# Tuning a nanobody against sporulation protein YqfC

The target is sporulation protein YqfC from Bacillota: MDLRRGVSEALDLPKEIMLDLPLISLMGREEITIENHKGILTYGEESIRIGTKAGTLCIRGEDLGLKQLTTDVLVITGKVVALEFLT

The starting binder is a nanobody, numbered sequentially along its chain: QVQLQESGGGLVQAGGSLTLSCAVSGLISSIDSLGWFRQAPGKEREFVAAIEWDSGRAYYTDSVKGRFTISRDNAKNTVFLQMNSLKPEDTAVYYCAAWPSPEYYSSGGPNGLGYWGQGTQVTVSS

Here is the predicted structure of the unmutated complex.
Amino acid sequence: MDLRRGVSEALDLPKEIMLDLPLISLMGREEITIENHKGILTYGEESIRIGTKAGTLCIRGEDLGLKQLTTDVLVITGKVVALEFLT
Amino acid sequence: QVQLQESGGGLVQAGGSLTLSCAVSGLISSIDSLGWFRQAPGKEREFVAAIEWDSGRAYYTDSVKGRFTISRDNAKNTVFLQMNSLKPEDTAVYYCAAWPSPEYYSSGGPNGLGYWGQGTQVTVSS
């Protein structure tokens, strides 16, 4: 199932807006999946910054790793402490 | 599992060019994408460019668009970064990185973390 489409239908949001927005999925505090991202900006073991249509997303944590990096999907692992939009 | 070896770094004058190479060995069939990051002293590692192995689709950070080109040679299992019109702010250690396809890590494969090279220094003098 396309998570972006599934979330849009469950939340009754316009599909065009949901399909343009980053879809962020958190599995516990151990793994974050970002779909529809505009590219990773910086990487560090305590902080990762990602461009999105909703602004720059900062993931803060410990021992952060990039599990996957494609044009469509970004998967981050590690001990997640915070998610924050910097702008 | 997968080993990455960068080469081609060095000292170059502003406006000059360099080509970085990243040789890939090991379980190469598992690799979905490859790319370059760079890190200047006291800064976080910054994304530069990446290429998806099968599609050849490439993408770049804004500051290098039009100046850098990422490419691959499937026969040599090598990824290249052609850097033109170099500026002093391009000075950094450049790291090659590679990521496996989801099929590999979904079938009980490795930890799924990306692979990183040791880095190669690029110094652009003004």

All structures and binding changes described here are computational predictions, not experimental observations.

## 1. Y59G and N111D

Problem: Do the substitutions Y59G and N111D damage the interface between the starting binder and the target?

Solution: Yes, predicted binding suffers badly. Binder Y59, in CDR2, originally rests against target T70 and T71, while N111, in CDR3, has no steady partner. The mutant cannot be placed on the target with confidence. Losing the aromatic ring is a plausible cause, but the new charge could also matter. The starting design stays.

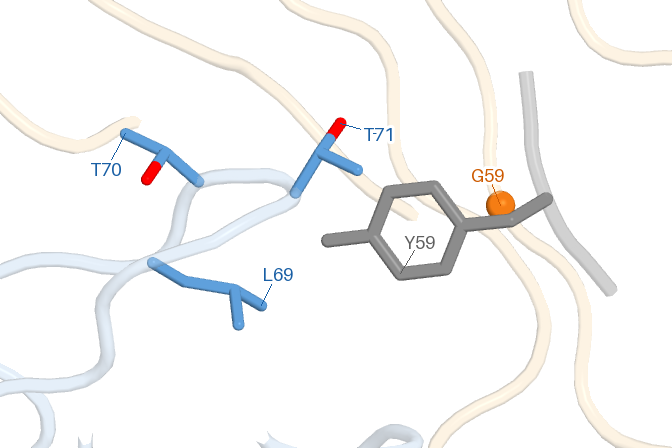
Y59G beside target L69, T70 and T71, with the old side chain in gray, the new one in orange and target residues in blue. Throughout, dashed lines are the polar contacts of just the one model drawn; a bond that most other predictions lack is treated as absent in the text.

## 2. G112M

Problem: Is predicted binding increased, decreased or unchanged by G112M?

Solution: Decreased. This CDR3 position only grazes target K67, whether it holds glycine or methionine. The longer side chain gains nothing visible, and the contacts do not explain the decline. The substitution is dropped.

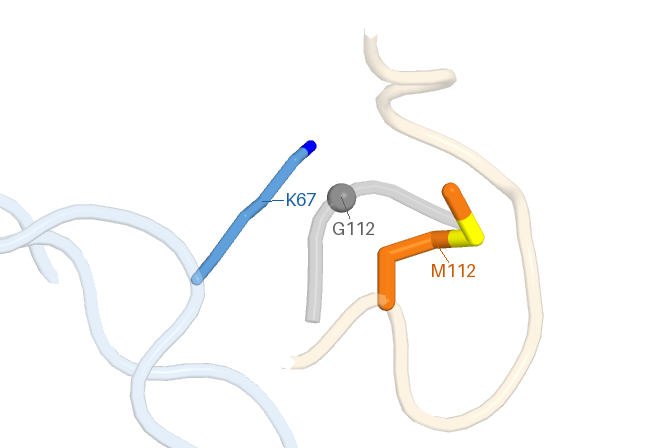
G112M next to target K67.

## 3. Y59F and Y105W

Problem: Would a mutant with Y59F and Y105W be a stronger or a weaker candidate for binding the target?

Solution: Stronger, the prediction suggests. In CDR2, F59 keeps the tyrosine's contacts with target T70 and T71 and adds L69, a greasy neighbor that suits a ring without a hydroxyl. In CDR3, W105 lies against target K67 and Q68, as Y105 did.

Elsewhere, binder F37 reaches target L66 and binder E52 reaches T70, while binder E44 loses its hydrogen bond to T42. This comparison cannot divide the credit between the substitutions. Both are carried forward in the best design so far.

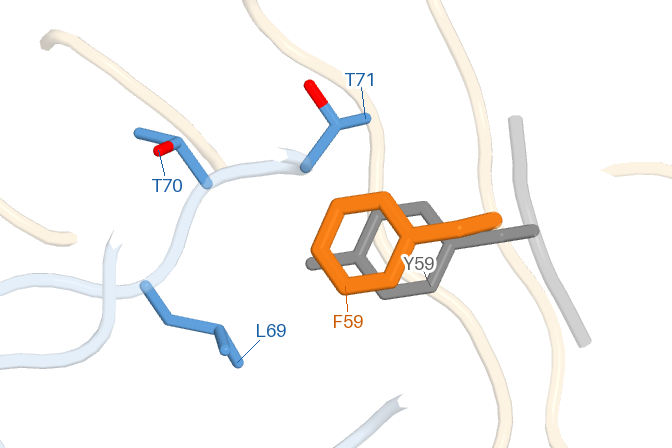
Y59F alongside target L69, T70 and T71.

## 4. L113G

Problem: Does L113G compromise recognition of the target?

Solution: No, predicted recognition improves. In the best design so far, this CDR3 leucine merely brushes target L66 and T77, and glycine is similarly marginal near L66 and K67. No new contact explains the gain, though a more flexible backbone might help the loop settle. G113 is kept.

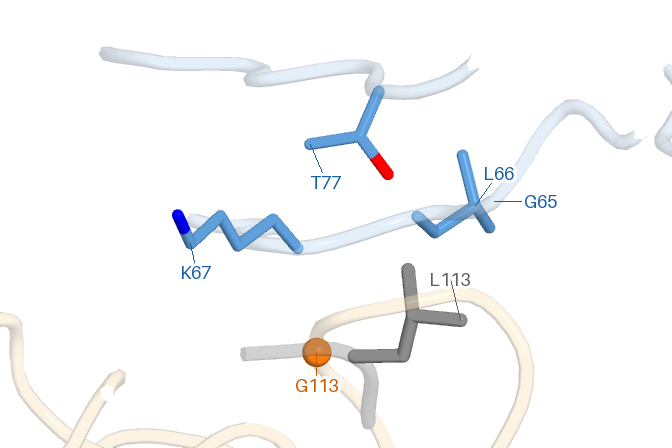
L113G near target G65, L66, K67 and T77.

## 5. S33P and N111F

Problem: Imagine a binder that differs from the best design so far only by S33P and N111F. How would its affinity compare?

Solution: Its predicted affinity is much lower. Binder S33, in CDR1, hydrogen bonds to the backbone of target L69, and N111 sits at the fringe of target T77. The mutant has no reliable bound arrangement. Proline cannot donate a hydrogen bond and restricts the backbone, but the bulky phenylalanine may share the blame. Neither is kept.

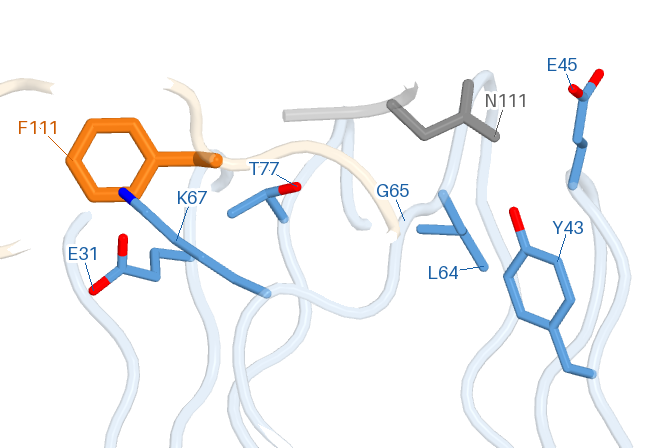
N111F laid onto the earlier design's pose, with target residues including Y43, G65, K67 and T77.

## 6. D32H and E52N

Problem: Do D32H and E52N leave binding intact?

Solution: No, they severely impair predicted binding. In CDR1, H32 settles against target T70, where D32 only skimmed Q68 and T70. In CDR2, E52 lies against target T70 and T71 and hydrogen bonds to both the side chain and backbone of T71. The shorter N52 retains only the side-chain bond. That loss is the likelier cause, although the histidine is not cleared, and the pair is discarded.

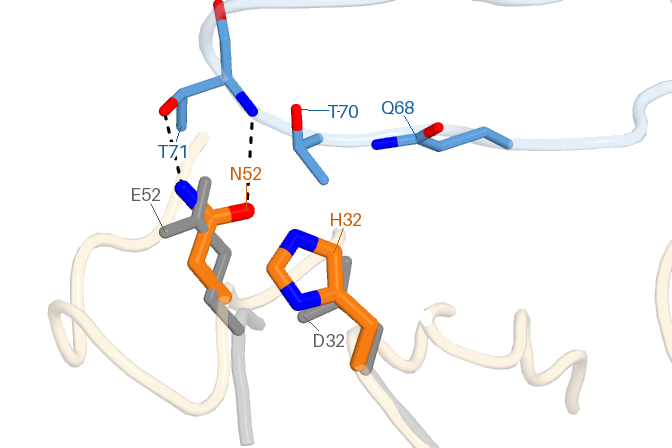
E52N and D32H with target Q68, T70 and T71.

## 7. W105Y

Problem: Does the reversion W105Y harm the interface with the target?

Solution: Yes, binding is predicted to suffer. Binder W105 now spreads across target K67, Q68 and V75. Tyrosine stays against K67 and hydrogen bonds to Q68, but no longer reaches V75. Tryptophan is thus preferred to tyrosine here, suggesting that it contributed to the gain in mutant 3, though the contacts alone do not establish why. W105 stays.

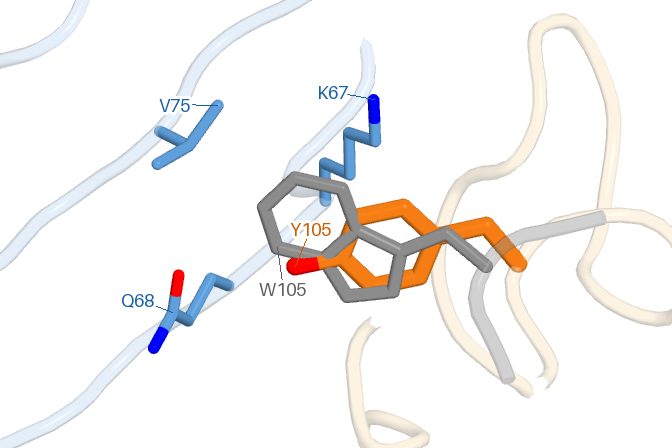
W105Y beside target K67, Q68 and V75.

## 8. G114Y

Problem: How would you classify the effect of G114Y on predicted binding: increased, decreased or unchanged?

Solution: Sharply decreased. Binder G114, in CDR3, forms a backbone-to-backbone hydrogen bond with L66 on a target strand. Tyrosine gives this up, instead touching target G65 and L66 and hydrogen bonding to Y43. Making room for the ring probably pulls the backbones out of alignment, and the new contacts do not compensate. Glycine stays.

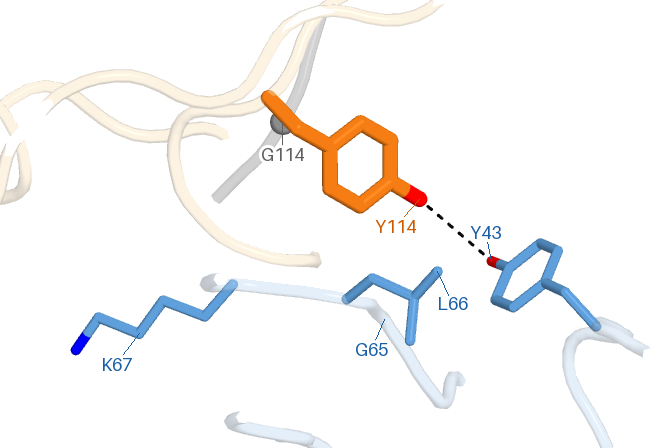
G114Y among target Y43, G65, L66 and K67.

## 9. W105D

Problem: Is the W105D mutant a stronger or a weaker candidate for binding?

Solution: Neither; it is predicted to be about equivalent. Aspartate has no lasting target contact, giving up the tryptophan's hold on K67, Q68 and V75. Binder W99 also loses target K67, while binder N111 picks up target D63.

The contacts do not explain why aspartate is tolerated when tyrosine is not, but a large ring is evidently not essential here. With no gain, W105 remains.

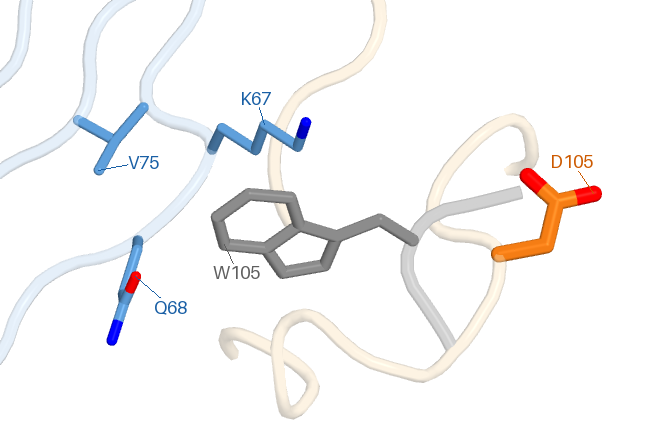
W105D with target K67, Q68 and V75.

## 10. W99Y

Problem: Is recognition of the target compromised by W99Y?

Solution: Yes, predicted recognition is heavily compromised. Binder W99, in CDR3, covers the target stretch from L66 to L69 and hydrogen bonds to the backbone of L66. Tyrosine loses that bond and the contact with Q68. Binder framework residue F47 also loses its backbone bond to target L41.

New contacts from binder D32, A50 and F59, to target Q68, L69 and H37 respectively, do not rescue the mutant. Tryptophan's shape and ring NH appear hard to replace, so it stays.

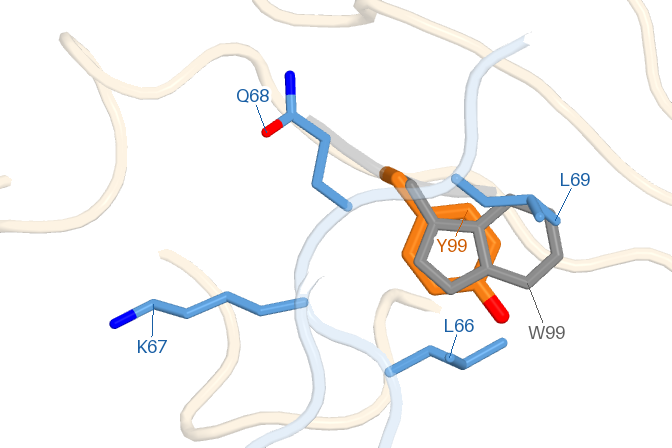
W99Y along target L66, K67, Q68 and L69.

## 11. D32T and F59D

Problem: Suppose the best design so far acquires just D32T and F59D. How would its affinity compare?

Solution: Far lower affinity is predicted. Binder position 32 remains peripheral, with threonine just grazing target T70. The larger change is at 59, where aspartate abandons the ring's contacts with target L69, T70 and T71. A small, charged group is a poor match for leucine and threonine methyl groups. This echoes mutant 1, though neither isolates position 59. Both substitutions are dropped.

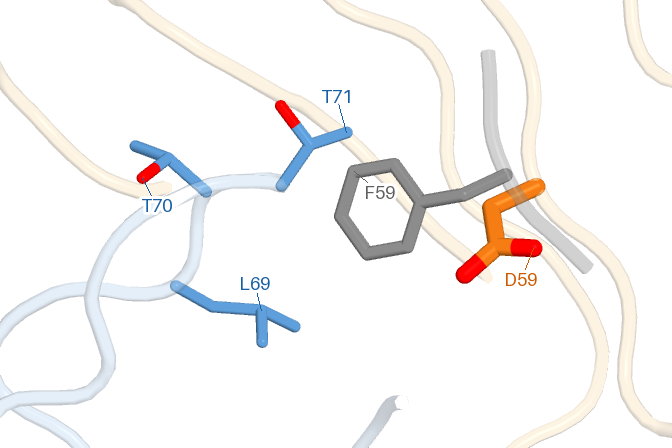
F59D near target L69, T70 and T71.

## 12. W105T and N111D

Problem: Does binding survive W105T and N111D intact?

Solution: No, predicted binding is impaired. Binder T105 keeps target K67 but loses Q68 and V75, and binder W99 slips away from K67. D111 only brushes target G65 and T77, much as N111 brushed T77. Since aspartate at 105 sheds even more contact without penalty, lost packing is an incomplete explanation, and N111D may contribute. Neither is carried forward.

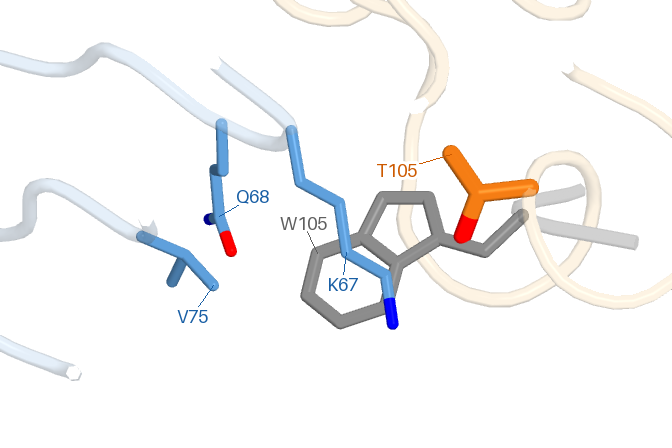
W105T next to target K67, Q68 and V75.

## 13. G113E

Problem: Can you tell whether G113E damages the interface?

Solution: It does not appear to; predicted binding holds about level. Where binder G113 skims target L66 and K67, glutamate leans on G65 and hydrogen bonds to T77. Meanwhile binder R57, in CDR2, loses its hydrogen bond to target T71, so gains and losses may cancel. The position can accept a long polar side chain, but G113 is retained.

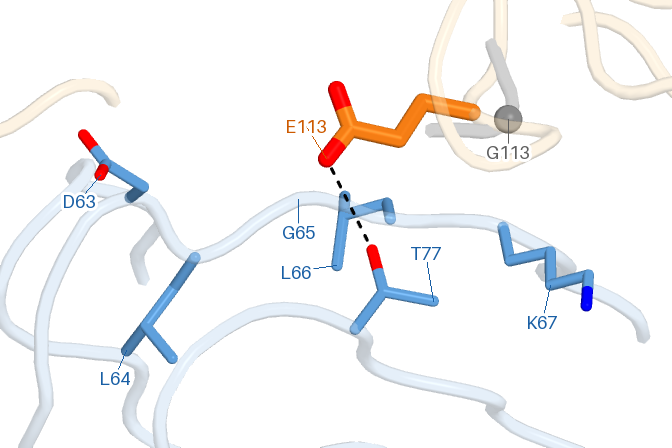
G113E with target D63 through K67, and T77.

## 14. G112P

Problem: Does G112P increase predicted binding, decrease it or leave it unchanged?

Solution: It is essentially unchanged. Binder G112 makes only glancing contact with target K67 and T77, whereas P112 forms a backbone-to-backbone hydrogen bond with K67, necessarily through its carbonyl. The bond brings no net benefit. Proline's compact ring seems easier to accommodate than the earlier methionine, but glycine stays.

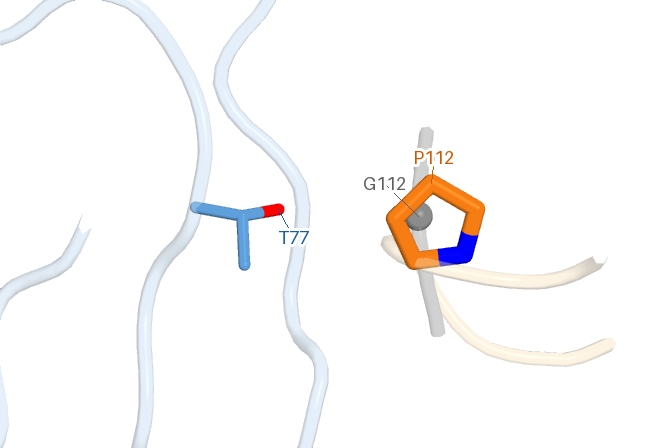
G112P near target T77.

## 15. S29F

Problem: Would S29F make the binder a stronger or a weaker candidate?

Solution: A stronger one, by prediction. Neither serine nor phenylalanine at this CDR1 position makes steady contact with the target. However, nearby binder D32 gains a hydrogen bond to target Q68. The effect is presumably indirect, perhaps because the ring changes how CDR1 sits. F29 joins the best design so far.

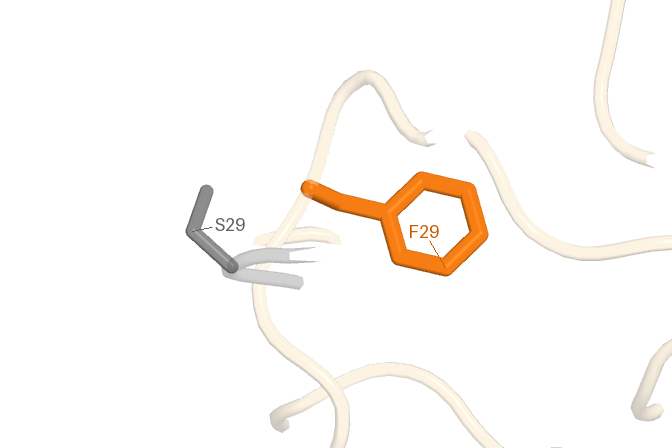
S29F with the old binder laid onto the new pose, and no target residue close enough to be drawn.

## 16. S33D and G114L

Problem: Do S33D and G114L compromise recognition of the target?

Solution: Yes, drastically so in the prediction. Both replaced residues hydrogen bond to the target's backbone, binder S33 at L69 and binder G114 at L66, and the mutant yields no trustworthy complex. Aspartate cannot stand in for serine's hydroxyl as a donor, and leucine adds bulk where tyrosine already fared poorly. Either could be responsible, and both are discarded.

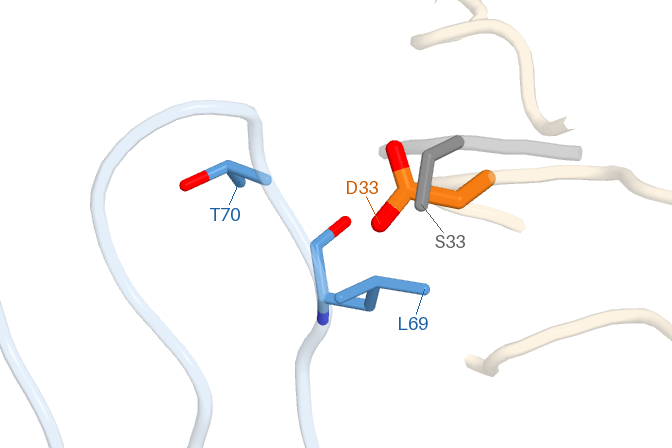
S33D beside target L69 and T70.

## 17. D32G and G113L

Problem: Picture the best design so far with only D32G and G113L added. How would the two compare in affinity?

Solution: The mutant's predicted affinity is lower. Glycine at binder position 32 forfeits the hydrogen bond to target Q68. The restored L113 rests against target G65, and binder W105 regains V75, but these contacts are not enough. Both the lost bond and the reversal of the helpful L113G could contribute. The pair is dropped.

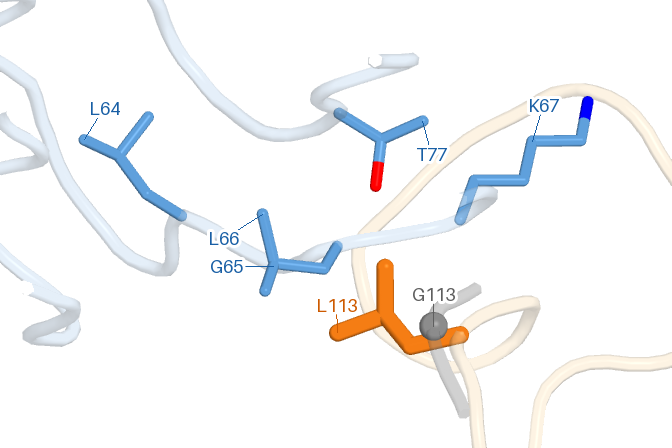
G113L near target L64 through K67, and T77.

## 18. G114I

Problem: Does G114I leave binding intact?

Solution: No, predicted binding is greatly impaired. Isoleucine loses the backbone hydrogen bond to target L66 and hardly reaches that residue. The disruption spreads: binder F37 loses target L69, binder R45 loses its packing against Y43, and binder W99 loses K67. As with tyrosine, a bulky side chain seems to prevent the close backbone approach that glycine allows. G114 stays.

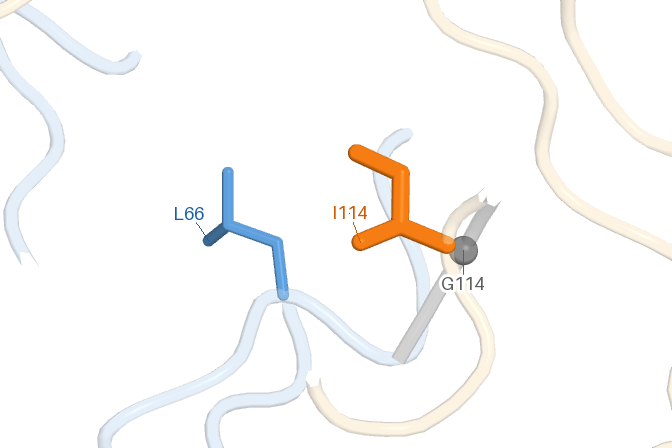
G114I next to target L66.

## What this target wants from a binder

The best design overall is mutant 15, which carries S29F, Y59F, Y105W and L113G. It is predicted to bind far better than the starting nanobody, with a confidently modelled interface.

Its sequence is: QVQLQESGGGLVQAGGSLTLSCAVSGLIFSIDSLGWFRQAPGKEREFVAAIEWDSGRAFYTDSVKGRFTISRDNAKNTVFLQMNSLKPEDTAVYYCAAWPSPEYWSSGGPNGGGYWGQGTQVTVSS

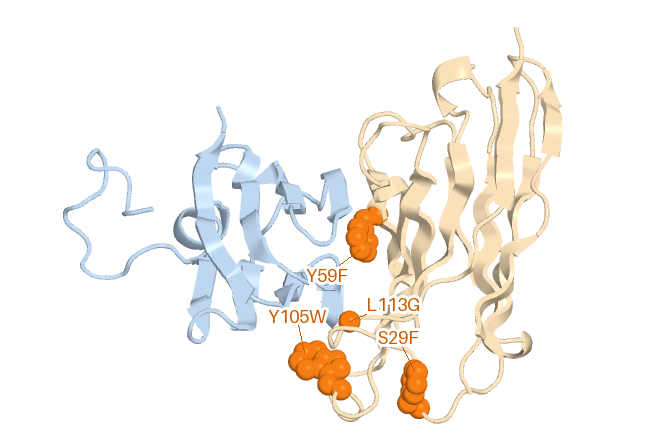
The final complex, with the target in pale blue, the binder in pale orange and side chains that differ from the start as orange spheres.

The predictions favor a binder that hydrogen bonds to the backbone of the target's strands while covering their side chains. Along target L66 to L69, the clearest preferences are tryptophan at binder position 99 and glycine at 114, both bonded to the backbone of L66. Around target L69 to T71, they favor a small hydrogen-bond donor at 33, glutamate at 52 and an aromatic ring at 59, although these positions were only changed alongside others.

Other modelled contacts were never varied. Binder R57 forms a salt bridge with target D72. In the framework, F37, F47 and W116 cover the hydrophobic surface of target I40, Y43, L66 and L69, R45 and F47 bond to the backbone of Y43 and L41, and E44 pairs with target R49.

At the binder's margins, the predictions favor phenylalanine at 29, with D32 available to bond to target Q68. They accept tryptophan or aspartate at 105, glycine or proline at 112, and glycine or glutamate at 113. They argue against tyrosine at 99 or 105, methionine at 112, leucine at 113 and any bulky residue at 114, where new side-chain contacts do not appear to repay a lost backbone bond.